Reshaping a nanobody against a DUF2383 domain protein

A tryptophan, the only one in the target sequence, sat on a helix beside a phenylalanine and a methionine at the site considered here. The target was a DUF2383 domain-containing protein from Bacteroidota, and the binder was a nanobody. Every structure and outcome below reflects a computer model's view of the interface, and none was measured in a lab.

Target sequence: MIKIKTLNTDISIHVLRKLLEINHNRIDVYKTAFNGTRYKDLKTFFTGCIKTSQKCNVELENEVQQLDGDILNNFSVTGKIFTFWMIINVALSNYGRKRILDYCKYGEEIVKKAYHKVLQKKNSKNITIKQIKIITKQQGLMESDHKNVSYLRDNSV

Starting nanobody: QVQLVESGGGLVQAGGSLRLSCAASGRTSSILNMGWFRQAPGKERDIVAAINIGAGDTYYADSVKGRFTISRDNAKNTVYLQMNSLKPEDTAVYYCNAQSRDRRTGKFSSSWGQGTQVTVSS

Numbering runs sequentially along each chain, with no antibody scheme. Each trial changed the best nanobody so far, called the reference, and was compared with it.

1. In CDR1, asparagine 33 went to phenylalanine and methionine 34 to tryptophan. Asn33 had rested against the target's Phe82 and Met86, while Met34 only grazed Met86. Introducing the pair was predicted to raise binding, and it became the reference. Phe33 kept those neighbours and reached the target's Val77 and Trp85, Trp34 stayed peripheral, and the binder's Gln99 gained a hydrogen bond to target Asn89. An aromatic ring plausibly suited this greasy patch better than an amide, though neither change was tested alone.

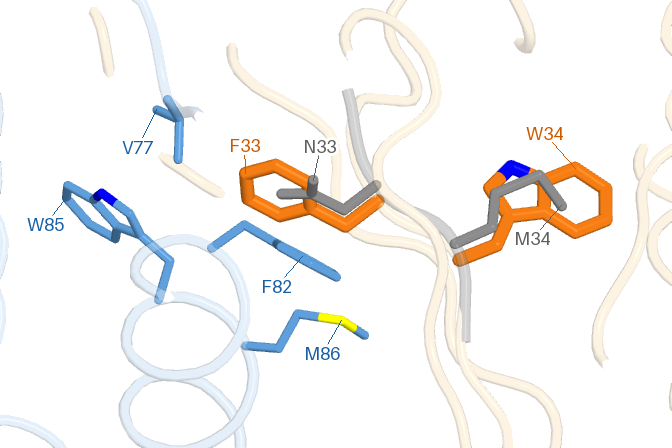
Asparagine 33 to phenylalanine and methionine 34 to tryptophan near target Val77, Phe82, Trp85 and Met86, with old side chains gray, new ones orange and target residues blue. These views use one predicted model apiece and draw its polar contacts as dashes; some don't hold up in repeat predictions, and the text doesn't count them.

2. Glycine 35, a CDR1 residue just brushing the target's Met86, went to lysine. Applied to this binder, the change was predicted to be highly detrimental, and the reference stayed. No reliable binding arrangement emerged. A long, charged side chain may have been hard to accommodate with the surrounding residues as they stood.

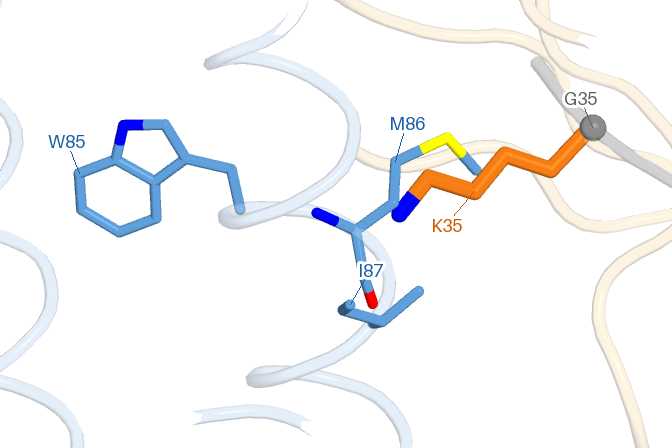
Glycine 35 to lysine, overlaid on the earlier pose beside target Trp85, Met86 and Ile87.

3. Glycine 35 to lysine came with alanine 55 to glycine in CDR2 and asparagine 97 to threonine in CDR3. The old residues touched the target only lightly: Gly35 at Met86, Ala55 at Val77 and Thr78, and Asn97 at Met86 and Val90. This variant was a stronger predicted binder and became the reference. The pose shifted, and Lys35 hydrogen-bonded to target Asn89, while Gly55 and Thr97 made no lasting contact. The binder's Leu32, Ile47 and Asp57 gained packing on Val77, Val90 and Thr78 respectively. Its Phe37 left Val90, and its Glu44 and Asp46 lost their salt bridges to target Arg99. Since lysine alone had fared badly, one or both companion changes probably made the new arrangement possible.

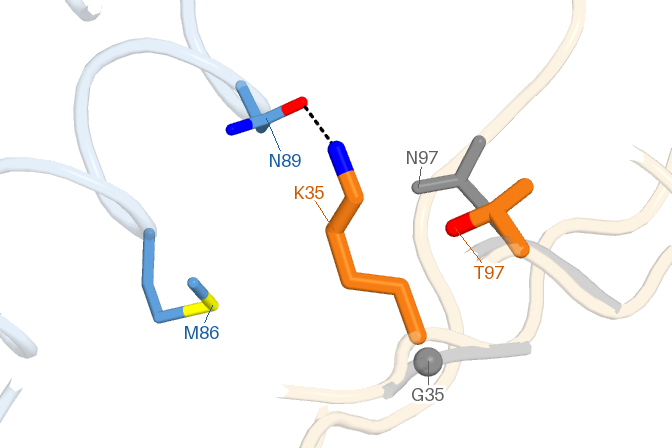
Glycine 35 to lysine and asparagine 97 to threonine near target Met86 and Asn89, with the old binder overlaid on the new pose.

4. In CDR2, alanine 50 went to glycine and isoleucine 51 to serine. Ala50 had packed against the target's Met86, and Ile51 skimmed Phe82. Predicted binding trailed far behind the reference, and the pair was dropped. The model could not place the variant with confidence. Losing the alanine methyl may have left a gap, or serine may have weakened the nanobody's own packing.

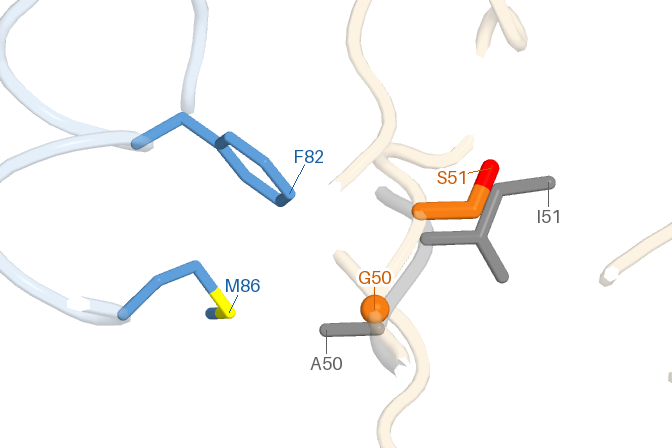
Alanine 50 to glycine and isoleucine 51 to serine beside target Phe82 and Met86.

5. Leucine 32, which lay against the target's Val77 from CDR1, went to histidine. The prediction marked this as strongly affinity-reducing, so leucine stayed. His32 packed against target Asn74 and hydrogen-bonded to it and to the Phe75 backbone. Those bonds apparently could not replace the nonpolar contact with Val77, perhaps because exposed polar groups already bond well with water.

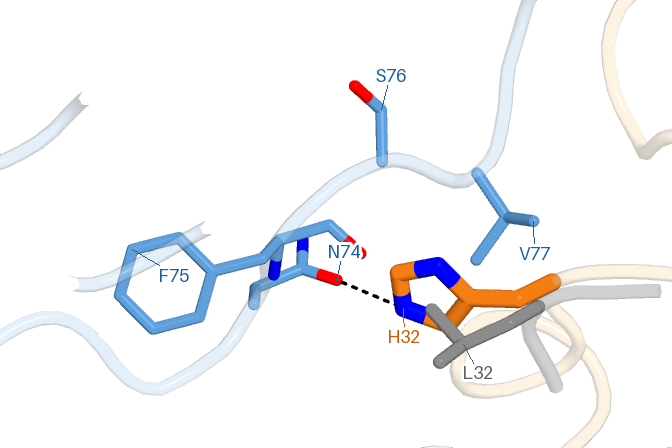
Leucine 32 to histidine beside target Asn74, Phe75, Ser76 and Val77.

6. Alanine 50 went to tyrosine, and aspartate 102 in CDR3 to asparagine. Ala50 sat against the target's Met86, while Asp102 hardly reached Asn73. In complex with the target, the variant was computed to bind far less favorably, and it was set aside. It had no dependable pose. Tyrosine may have crowded a closely fitted spot, although the loss of charge at 102 could also have mattered.

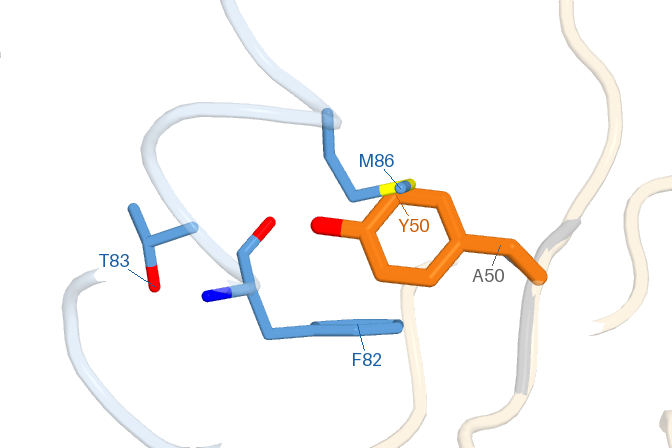
Alanine 50 to tyrosine, overlaid on the earlier pose near target Phe82, Thr83 and Met86.

7. Phenylalanine 33 went to alanine, arginine 103 to lysine and arginine 104 to threonine. Phe33 covered the target's Val77, Phe82, Trp85 and Met86. Both CDR3 arginines hydrogen-bonded through their backbones to target Asn73, and Arg103 also leaned on Asn74. Introducing these changes was predicted to lower binding sharply, and none was kept. The pose became uncertain. Removing the ring was a likely cause, but CDR3 may have been disturbed too.

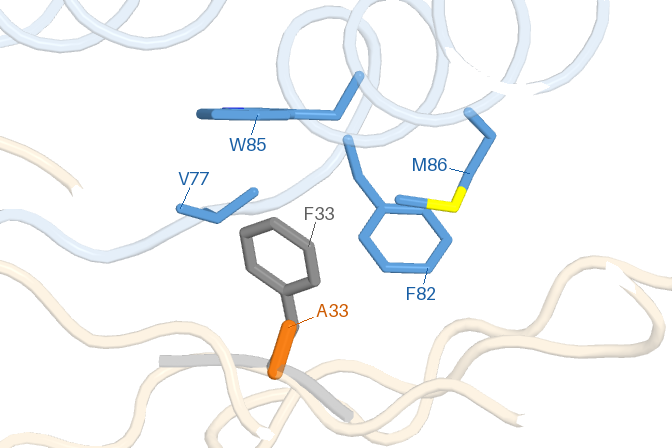
Phenylalanine 33 to alanine, overlaid on the earlier pose among target Val77, Phe82, Trp85 and Met86.

8. Leucine 32, the neighbour of the target's Val77, went to aspartate. The change was predicted to be very harmful to binding, and the reference held. Asp32 scarcely met Val77, and the binder's Arg101 stopped packing against target Asn73. As with histidine, a polar group seemed a poor partner for valine.

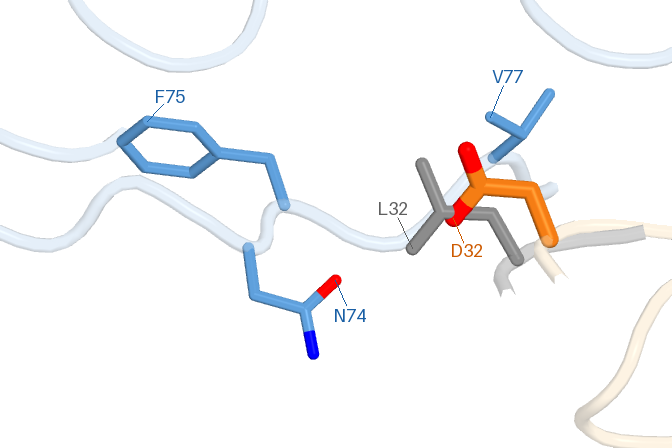
Leucine 32 to aspartate near target Asn74, Phe75 and Val77.

9. Phenylalanine 33 went to isoleucine and arginine 101 to glutamine. Phe33 occupied the hydrophobic patch around the target's Trp85, while Arg101 in CDR3 formed a salt bridge with Asp28 and touched Asn73. This variant was a much weaker predicted binder and was discarded. No convincing pose was found. Either the smaller side chain at 33 or the lost charge pairing could have been responsible.

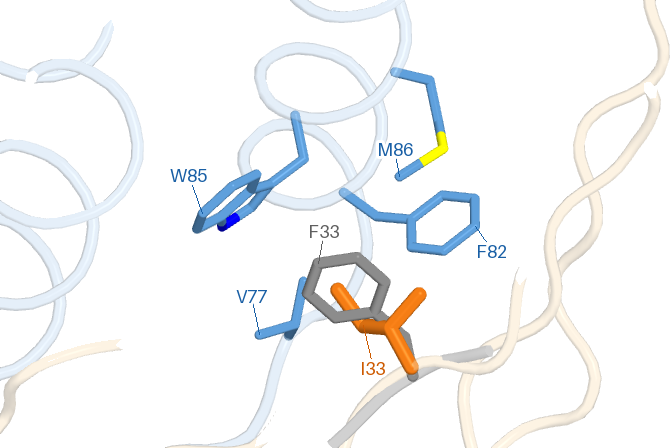
Phenylalanine 33 to isoleucine, overlaid on the earlier pose beside target Val77, Phe82, Trp85 and Met86.

10. Alanine 50, against the target's Met86, went to valine, and isoleucine 51, at the edge of Phe82, to arginine. Computed binding fell well short of the reference, which remained. The model settled on no clear arrangement. Even valine may have been too bulky here, or arginine may have disrupted the strand beneath CDR2.

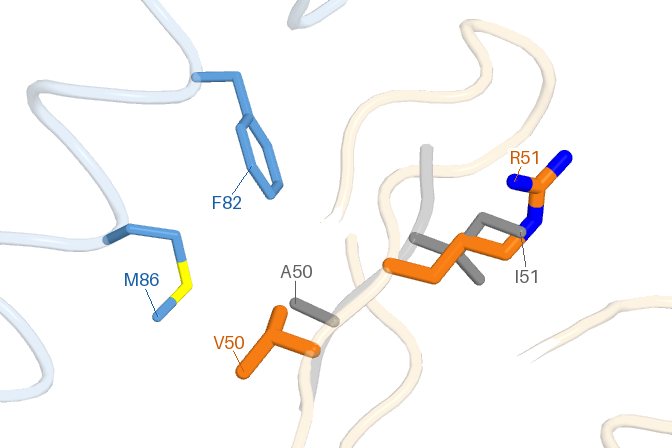
Alanine 50 to valine and isoleucine 51 to arginine near target Phe82 and Met86.

11. Phenylalanine 33, in contact with the target's Val77, Phe82, Trp85 and Met86, went to leucine. The predicted effect was a large drop in affinity, so phenylalanine was retained. The variant could not be docked reliably. Because this change stood alone, it suggested that hydrophobicity was insufficient and that the ring's size and flat shape mattered.

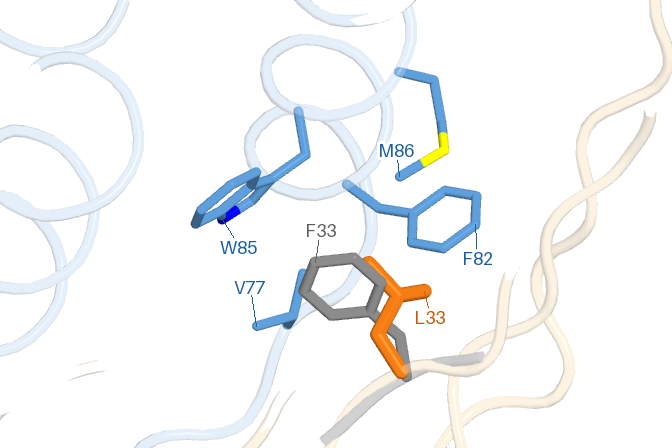
Phenylalanine 33 to leucine, overlaid on the earlier pose among target Val77, Phe82, Trp85 and Met86.

12. Leucine 32 went to isoleucine and, in CDR3, threonine 105 to arginine and phenylalanine 108 to tryptophan. On the target, Leu32 met Val77, Thr105 brushed Asn73, and Phe108 lay against Asp28 and Trp85. The variant was predicted to bind less favorably than the reference, and it was not adopted. Ile32 still met Val77, and Trp108 kept the old contacts while adding a hydrogen bond to Asp28. Arg105 had no consistent partner, and the binder's Arg101 lost its packing on Asn73. These contacts did not clearly explain the decline.

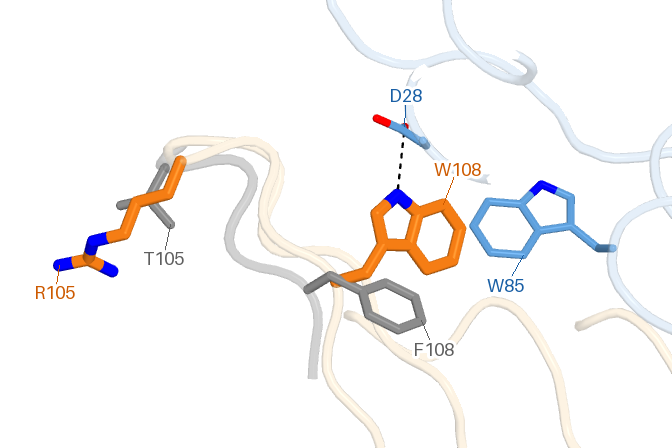
Phenylalanine 108 to tryptophan and threonine 105 to arginine, with target Asp28 and Trp85 drawn and the old binder overlaid on the new pose.

13. Alanine 50 went to proline, arginine 103 to serine and arginine 104 to valine. Ala50 touched the target's Met86, both arginine backbones bonded to Asn73, and Arg103 also contacted Asn74. Introducing the set was expected to lower binding greatly, leaving the reference in place. No trustworthy pose resulted. Proline may have distorted its strand, or the other changes may have reshaped CDR3.

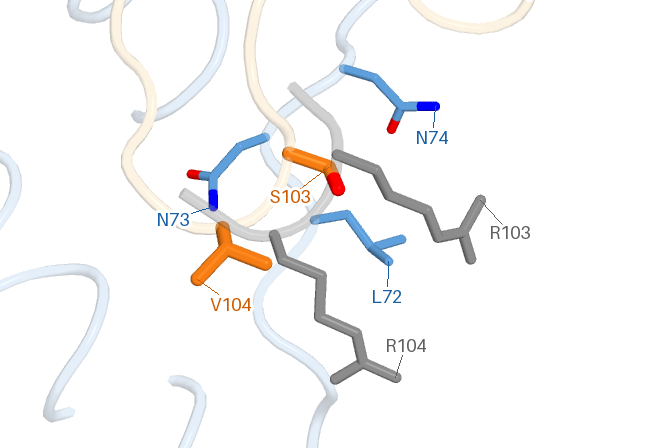
Arginine 103 to serine and arginine 104 to valine, overlaid on the earlier pose near target Leu72, Asn73 and Asn74.

14. Phenylalanine 33 went to valine and aspartate 57 to phenylalanine. Phe33 lay on the patch around the target's Trp85, while Asp57 in CDR2 packed against Thr78 and Phe82 and hydrogen-bonded to the Gly79 backbone. The pair was predicted to be severely detrimental and was rejected. The binder's placement was again uncertain. Valine probably underfilled the patch, and a phenylalanine side chain could not supply aspartate's hydrogen bond.

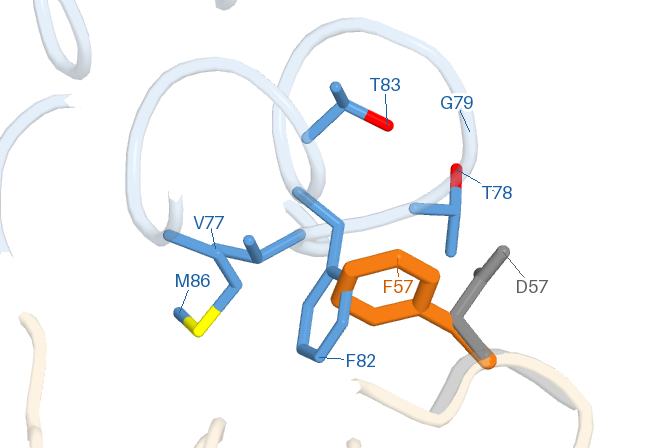
Aspartate 57 to phenylalanine, overlaid on the earlier pose near target Thr78, Gly79 and Phe82.

15. Glutamine 99 in CDR3, by now without a stable target contact, went to aspartate. This variant was a stronger predicted binder and became the reference. Asp99 had no stable target contact either, and the binder's Arg101 lost its packing on target Asn73. The contacts did not account for the gain, though an indirect effect on the loop was possible.

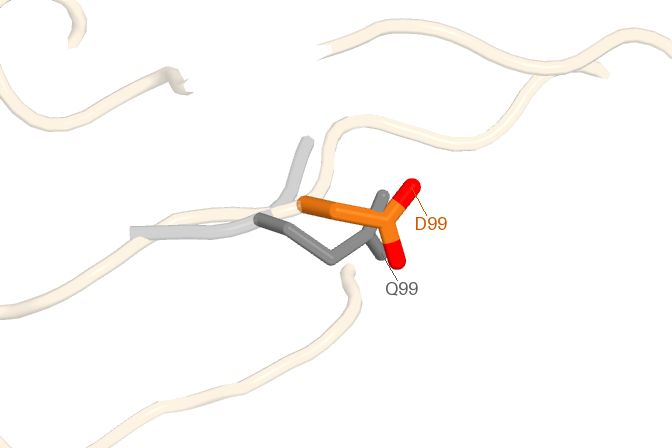
Glutamine 99 to aspartate, with no target residue close enough to be drawn.

The best design came from trial 15 and carried Phe33, Trp34, Lys35, Gly55, Thr97 and Asp99. Its interface was confidently modelled, and it was predicted to bind far better than the start.

Final nanobody: QVQLVESGGGLVQAGGSLRLSCAASGRTSSILFWKWFRQAPGKERDIVAAINIGGGDTYYADSVKGRFTISRDNAKNTVYLQMNSLKPEDTAVYYCTADSRDRRTGKFSSSWGQGTQVTVSS

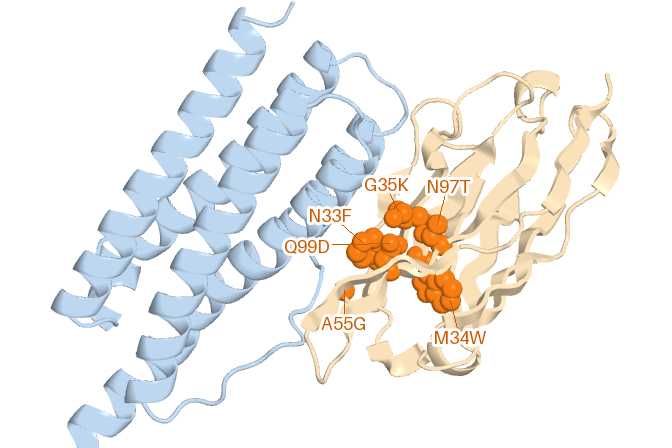
The whole final complex, with the target pale blue, the binder pale orange and side chains differing from the start as orange spheres.

Against this target, the predictions favored nonpolar coverage of Val77, Phe82, Trp85, Met86 and Val90. The clearest preferences on the binder were an aromatic ring at 33 and leucine at 32. Ala50, Tyr59, Ile47 and Phe108 completed that surface, although changes at 50 and 108 were never isolated, and 47 and 59 were never varied.

Around the edge, the favored design used polar side chains: Asn52 and Asp57 bonded to the target backbone at Val77 and Gly79, and Arg101 paired with target Asp28 while bonding to Asn25 and the Phe75 backbone. Lys35 ended up packed against target Asn89, but helped form a better predicted binder only alongside Gly55 and Thr97. Aspartate was preferred over glutamine at 99. The predictions argued against polar residues at 32, smaller aliphatic residues at 33 and, more tentatively, any replacement of Ala50. Extra hydrogen bonds alone did not ensure better predicted binding.